# Substitutions in a minibinder against a Mycoplasma tauri single-stranded DNA-binding protein

The starting design is a 66-residue minibinder, modelled with its second and third helices lying against the single-stranded DNA-binding protein of Mycoplasma tauri. All structures here are computed, and each gain or loss comes from comparing predicted interfaces, with nothing measured.

Target sequence: MNKVLLVGWIASDIKLDKTKSNVKYARCSIALRKPGLNDYVDYISLVAWDKIAEYMQKNIKKGSLVSLEGALSTNQYKIDEKIVKQTNVVVKSINLLINNRSNDNPSVNDKNEFDLEQDIILIED

Starting design: SNELRAAEAELRRLGREMTAAAERGDYRAFDLLTQFFDVGKKHPELNRVAGRLFAPFEPAAYRNFQ

Folding the sequences together gives this model.
Amino acid sequence: MNKVLLVGWIASDIKLDKTKSNVKYARCSIALRKPGLNDYVDYISLVAWDKIAEYMQKNIKKGSLVSLEGALSTNQYKIDEKIVKQTNVVVKSINLLINNRSNDNPSVNDKNEFDLEQDIILIED
Amino acid sequence: SNELRAAEAELRRLGREMTAAAERGDYRAFDLLTQFFDVGKKHPELNRVAGRLFAPFEPAAYRNFQ
Repeated sequence: MNKVLLVGWIASDIKLDKTKSNVKYARCSIALRKPGLNDYVDYISLVAWDKIAEYMQKNIKKGSLVSLEGALSTNQYKIDEKIVKQTNVVVKSINLLINNRSNDNPSVNDKNEFDLEQDIILIED
Repeated sequence: SNELRAAEAELRRLGREMTAAAERGDYRAFDLLTQFFDVGKKHPELNRVAGRLFAPFEPAAYRNFQ
């Protein structure tokens, strides 16, 4: 059994892209606060496929609170002759709990943000 | 380092401001939260500080937004 249940805040922009086989996918991160004596934020990588990816890109924004069901997936990539291992949660279902409703201030510039996760996943069927 | 100290100061400022905005029901809280996450992602050494600063934001957001 491989089941993940998360409630947390979307912590990066949702970027819709395609694999070499023309399969749509989206990547982002989710922020989880771990309560305790030494509280901290945990950032977990998410990936979604096809219709779920489209739904997320259209309906879910950075700063949204979501609940999701998914599975752990570990991928291995060769980048600059180095082996890189990355674990993601593959989203199987997602619910928007709190929408990010800014006052339509477009000051956020996503093109200047460097996302360290986004170039690691090349997923082919 | 000076960069880490500046990042911690920015997290503390953003944390105070986003929580206060959420307590007022001011949707600018989410723009501040976005900036807070941007700083936190760049400085994993500060994840404990970020967690403590984030803790009061969550219940304020649950109460005041849908």

Binder helix 2 runs from the region around target R101, past target K62, to target A11 and Y43. Helix 3 meets the target strand carrying V41 and extends past target R33 to target L65. Both helices touch target W9. Each mutant is compared with the reference, meaning the best design up to that point, and every substitution is in the binder.

## 1. L33Y

L33Y replaces a helix 2 leucine that rests against target W9. The result is a large predicted loss, with no reliable placement of the binder. The longer, rigid tyrosine may not fit the space beside the tryptophan.

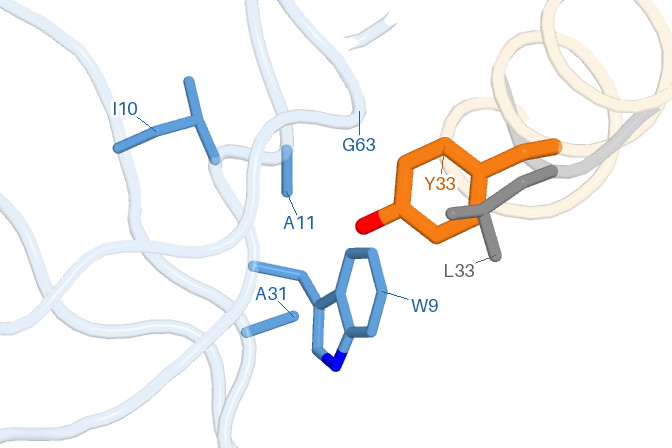
L33Y overlaid on the reference pose near target W9, A11 and A31, with the old side chain gray, the new one orange and target residues blue. In every panel, a dashed line is a polar contact in that particular model; the text follows the consensus of the predictions, so the two can differ.

## 2. F57H

F57H alters a helix 3 phenylalanine that also lies against target W9. A large predicted loss follows, and the complex cannot be modelled with confidence. Histidine keeps a ring, but a smaller and more polar one, which probably covers the tryptophan less well.

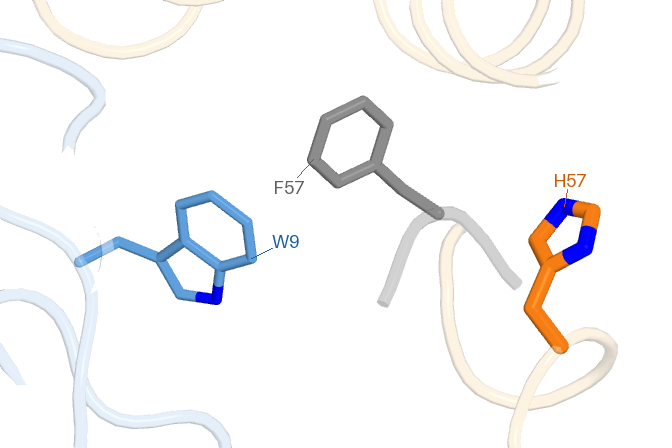
F57H overlaid on the reference pose beside target W9.

## 3. F30E

In helix 2, F30E changes a residue that contacts target I98 and N100. This mutant shows a large predicted loss and has no dependable binding geometry. Glutamate likely removes useful nonpolar surface while placing a charge near the isoleucine.

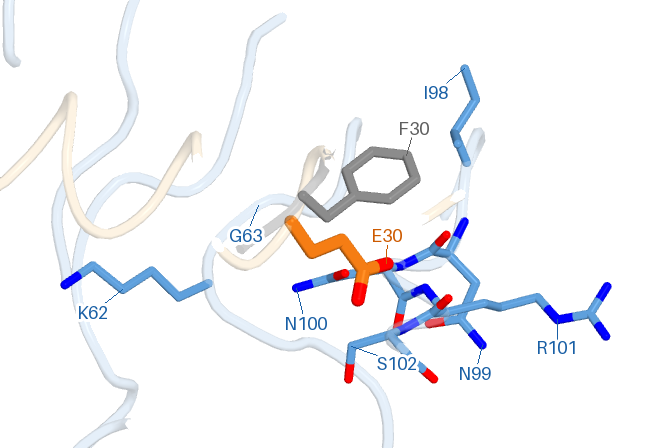
F30E overlaid on the reference pose near target I98, N100 and R101.

## 4. F37V

F37V acts on the helix 2 ring that spans target W9, A11, A31 and Y43. The predicted loss is large, leaving the binder's position uncertain. Valine is hydrophobic but probably too short to bridge this patch, and its branching near the backbone is unfavorable in a helix.

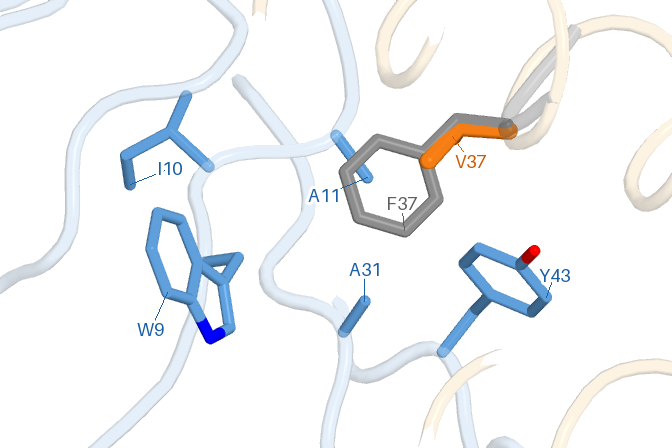
F37V overlaid on the reference pose among target W9, A11, A31 and Y43.

## 5. A50E

A50E enlarges a helix 3 alanine that only grazes target V41. It brings a large predicted loss, with no convincing complex. Even a light contact can mark a confined site, and a charged side chain may be hard to accommodate beside the valine.

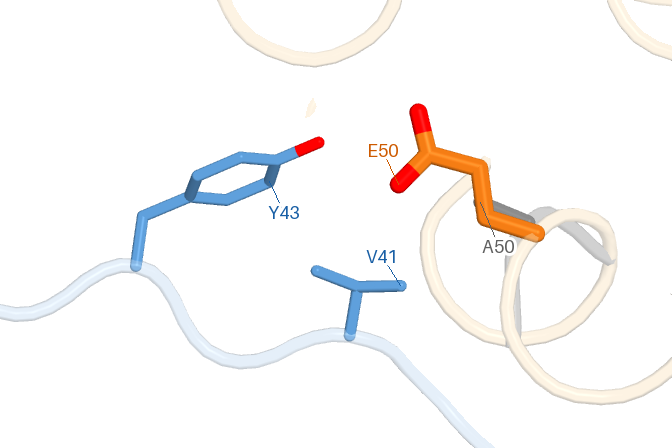
A50E overlaid on the reference pose next to target V41 and Y43.

## 6. L33I

L33I exchanges the leucine against target W9 for its isomer. The outcome is a predicted gain, and this mutant becomes the reference. I33 still touches the tryptophan, while binder N47 and A50 pick up packing against target V41. Since tyrosine is poorly tolerated here, the site seems to suit a compact aliphatic group, whose altered shape may let helix 3 settle closer to the target.

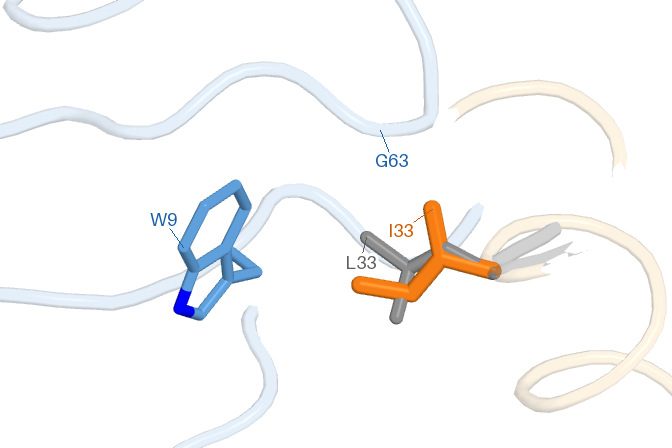
L33I beside target W9 and G63.

## 7. E58R

E58R reverses the charge of a helix 3 glutamate that lies against target W9, hydrogen-bonds to it and forms a salt bridge with target R33. The mutant suffers a large predicted loss and cannot be docked reliably. Arginine cannot accept the hydrogen bond, and it would probably repel the target arginine.

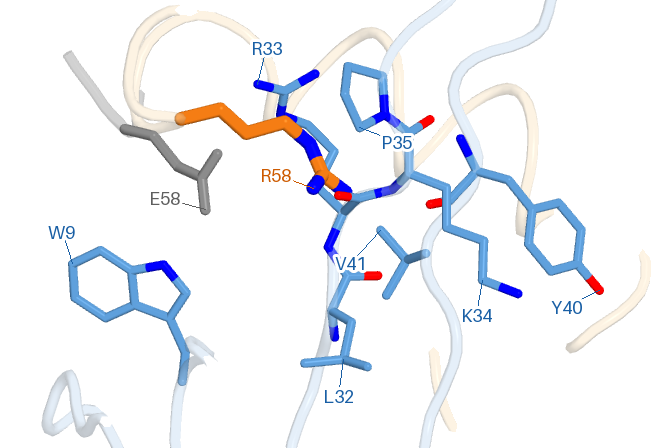
E58R overlaid on the reference pose near target W9 and R33.

## 8. Y27E

Y27E replaces the helix 2 tyrosine that rests on target R101 and S102. A large loss is predicted, and no trustworthy arrangement emerges. Although glutamate could in principle pair with the arginine, opposite charge apparently does not make up for the ring's broad surface.

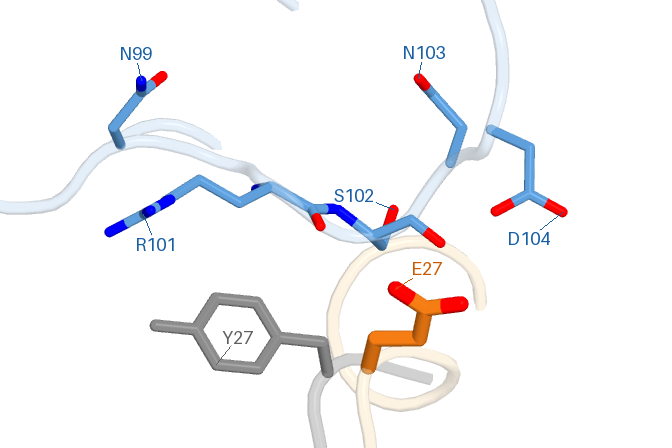
Y27E overlaid on the reference pose near target R101, S102 and D104.

## 9. Y27S

Y27S puts serine at the same site against target R101 and S102. Again the predicted loss is large and the binding mode unresolved. Serine keeps a hydroxyl but has little reach. Together, the two substitutions suggest that the aromatic ring is what matters here.

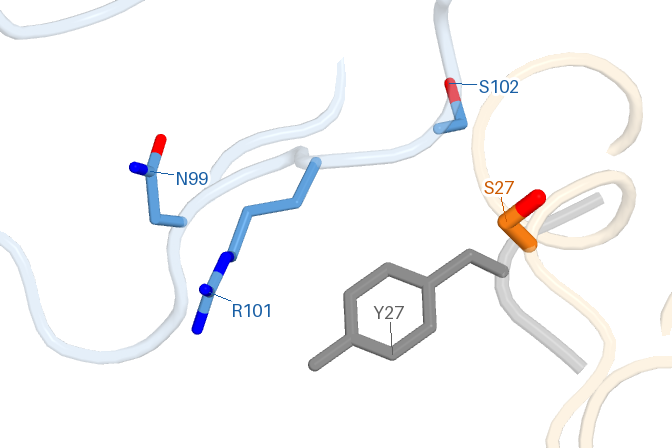
Y27S overlaid on the reference pose near target N99, R101 and S102.

## 10. F65H

F65H lies in the binder's C-terminal loop, where phenylalanine makes only glancing contact with target I98. It produces a large predicted loss, without a credible model of the complex. So faint a contact does not explain the result, though the ring may help organize the binder itself.

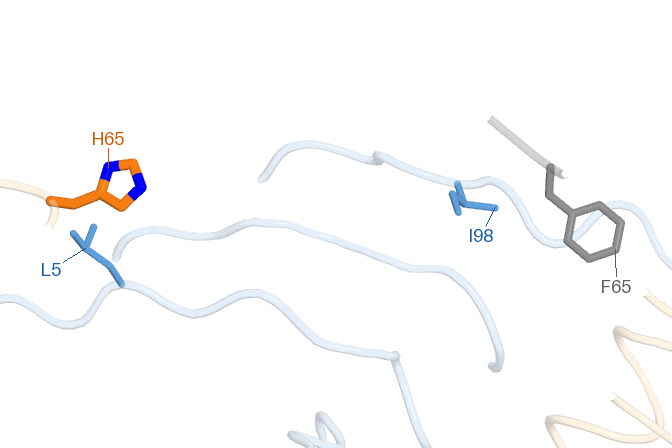
F65H overlaid on the reference pose near target L5 and I98.

## 11. P59A

P59A changes a helix 3 proline that has no consistent contact with the target. This yields a predicted gain, and the reference now carries L33I/P59A. A59 likewise has no lasting contact, but binder F30 adds packing against target N99 and R101, while binder I33 loses touch with target W9. The effect appears indirect: alanine restores a backbone NH and may relax the helix, changing how the binder is seated.

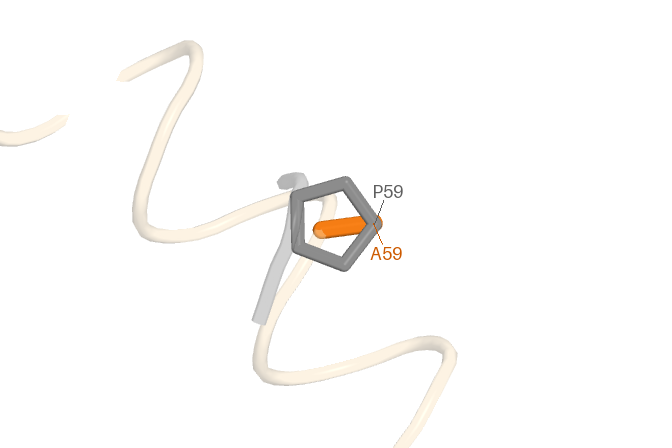
P59A, with no target residue close enough to be drawn.

## 12. N47L

N47L alters a helix 3 asparagine that touches target Y40 and hydrogen-bonds to the backbone of target V41 through both its main chain and its side chain. The prediction is a large loss, with the binder no longer securely placed. Leucine is similar in size but lacks the amide, so it probably leaves a polar group on the target strand unsatisfied.

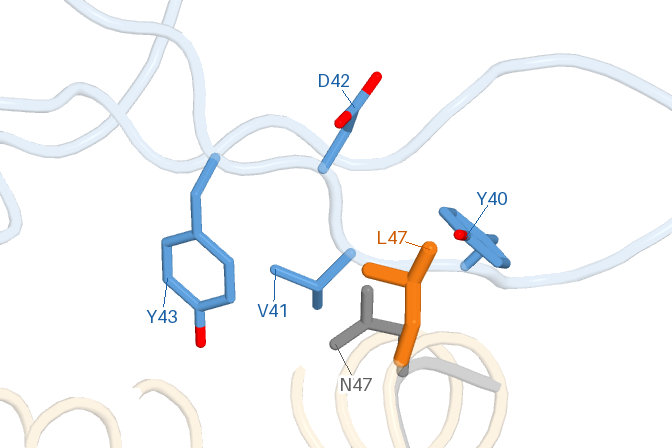
N47L overlaid on the reference pose beside target Y40, V41 and Y43.

## 13. F54M

In helix 3, F54M replaces a ring that contacts target W9, R33 and V41. A predicted gain results, making L33I/P59A/F54M the reference. M54 keeps the contacts with target W9 and V41 and gives up the one with target R33. Flexible methionine may fit between the two hydrophobic residues more easily than a rigid ring, although the contacts alone do not account for the gain.

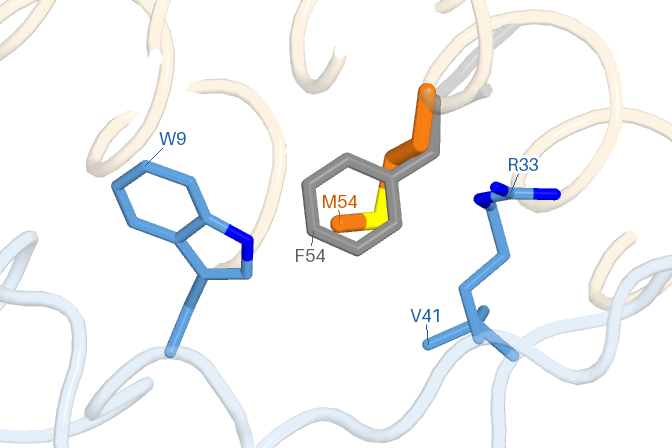
F54M among target W9, R33 and V41.

## 14. K41A

K41A shortens a helix 2 lysine that hydrogen-bonds to the backbone of target A11 and lies against target A11 and Y43. The prediction is essentially unchanged, and the reference keeps its lysine. Binder A41 retains only the contact with target Y43, which binder F37 no longer touches. The lysine's hydrogen bond seems to contribute little overall, perhaps because water competes for it.

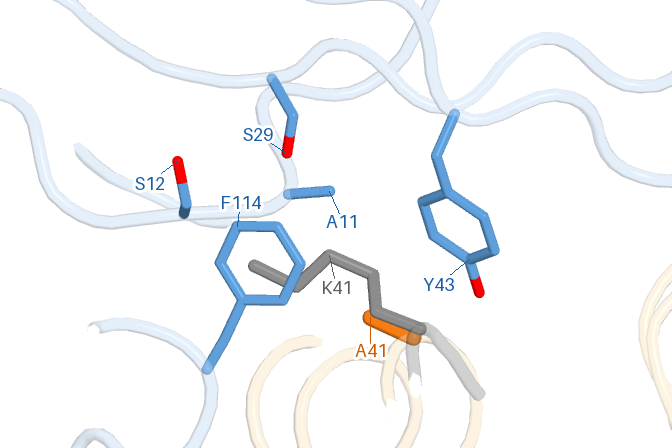
K41A near target A11, S12 and Y43.

## 15. F37N

F37N substitutes asparagine for the ring covering target W9, A11, A31 and Y43. Here the predicted loss is large, and no well-defined complex is obtained. A short polar amide is presumably a poor match for this mostly nonpolar surface.

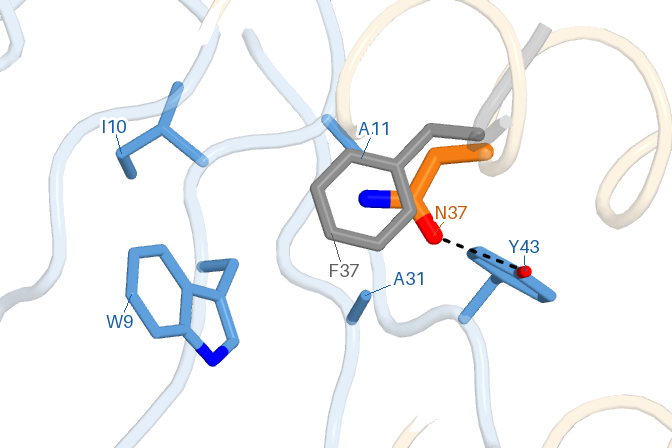
F37N among target W9, A11, A31 and Y43.

## 16. F30N

F30N changes the phenylalanine that now lies along target I98, N99, N100 and R101. The mutant incurs a large predicted loss. Binder N30 touches only target N100, to which it hydrogen-bonds. Elsewhere, binder D31 loses a hydrogen bond to target S102 and binder Y62 leaves target I98, though binder F65 gains contact with target L97. As with glutamate, a polar group seems unable to replace the ring's wide packing surface.

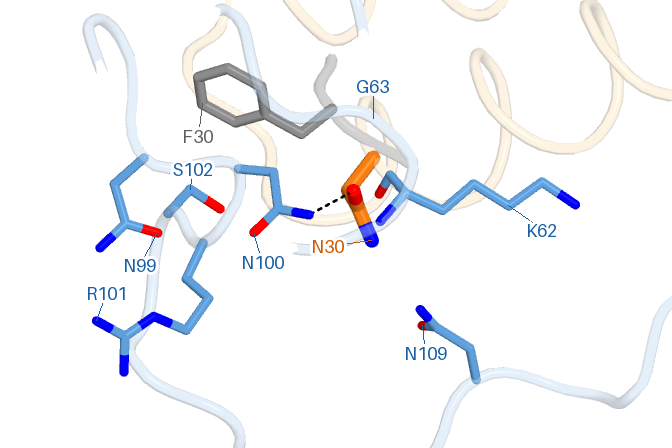
F30N near target N99, N100, R101 and S102.

## 17. R48N

R48N replaces a helix 3 arginine that leans on target Y40. There is no appreciable predicted change, so the reference stands. Binder N48 merely brushes target D39 and Y40, suggesting that the arginine's length and charge are dispensable here.

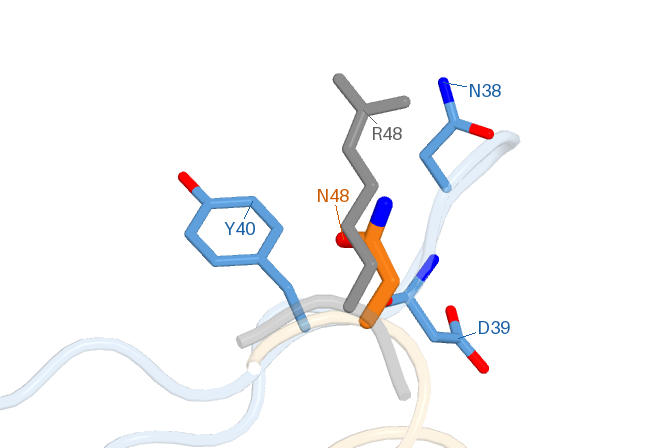
R48N beside target N38, D39 and Y40.

## 18. F37D

F37D introduces aspartate in place of the ring on target W9, A11, A31 and Y43. A large predicted loss ensues. D37 touches target A11 and Y43 and hydrogen-bonds to the latter, but no longer reaches target W9 or A31. Binder M54 also loses target W9, and binder F30 loses target R101. The new hydrogen bond apparently cannot offset the missing hydrophobic cover.

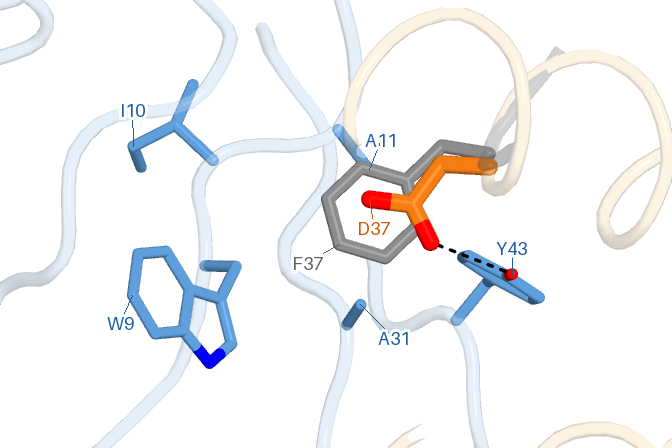
F37D among target W9, A11, A31 and Y43.

## 19. F37L

F37L places leucine on the same patch of target W9, A11, A31 and Y43. It gives a predicted loss, though a milder one than valine, asparagine or aspartate. L37 contacts only target A11, and binder Y62 loses its packing on target I98. The series suggests that hydrophobic bulk helps, but that spanning the patch takes the breadth of a ring.

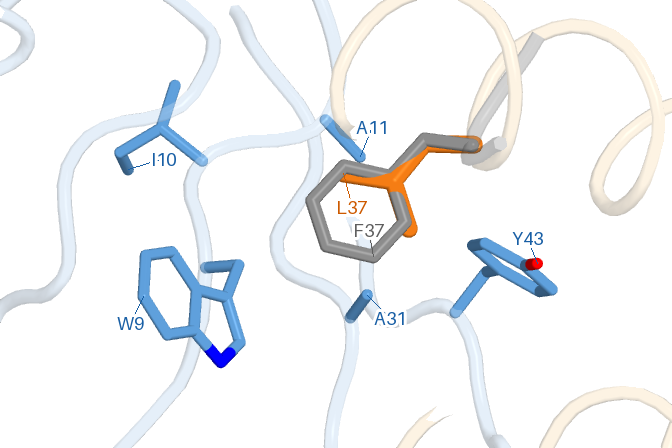
F37L among target W9, A11, A31 and Y43.

## The resulting design

The best design is L33I/P59A/F54M. It shows a large predicted gain over the starting design, and its interface is modelled with confidence.

Final sequence: SNELRAAEAELRRLGREMTAAAERGDYRAFDLITQFFDVGKKHPELNRVAGRLMAPFEAAAYRNFQ

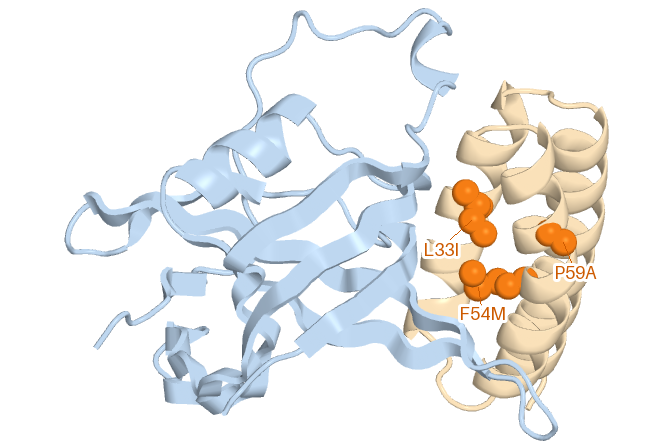
The whole final complex, with the target pale blue, the binder pale orange and the side chains that differ from the start shown as orange spheres.

## What the predictions favor against this target

The predictions favor hydrophobic cover on and around target W9. Phenylalanine at binder position 37 spans the patch from target W9 to Y43 and outperforms every replacement tried. At binder position 57, phenylalanine is preferred to histidine, while flexible methionine suits position 54, between target W9 and V41. Along target I98 to R101, the binder's aromatic F30 and Y27 fare far better than polar or acidic alternatives.

Two polar binder positions also appear to carry the interface. Position 58 favors an acid that can engage both target W9 and R33, and position 47 favors an amide that can hydrogen-bond to the backbone of target V41. By contrast, binder K41 and R48 can each be shortened with little predicted effect.

Binder residues with little or no target contact matter too, with isoleucine favored at 33, alanine over proline at 59, and phenylalanine over histidine at 65. The changes to avoid are a bulky ring at binder position 33, glutamate at 50, a positive charge at 58, a nonpolar side chain at 47, and small or polar replacements for the rings at 27, 30, 37 and 57.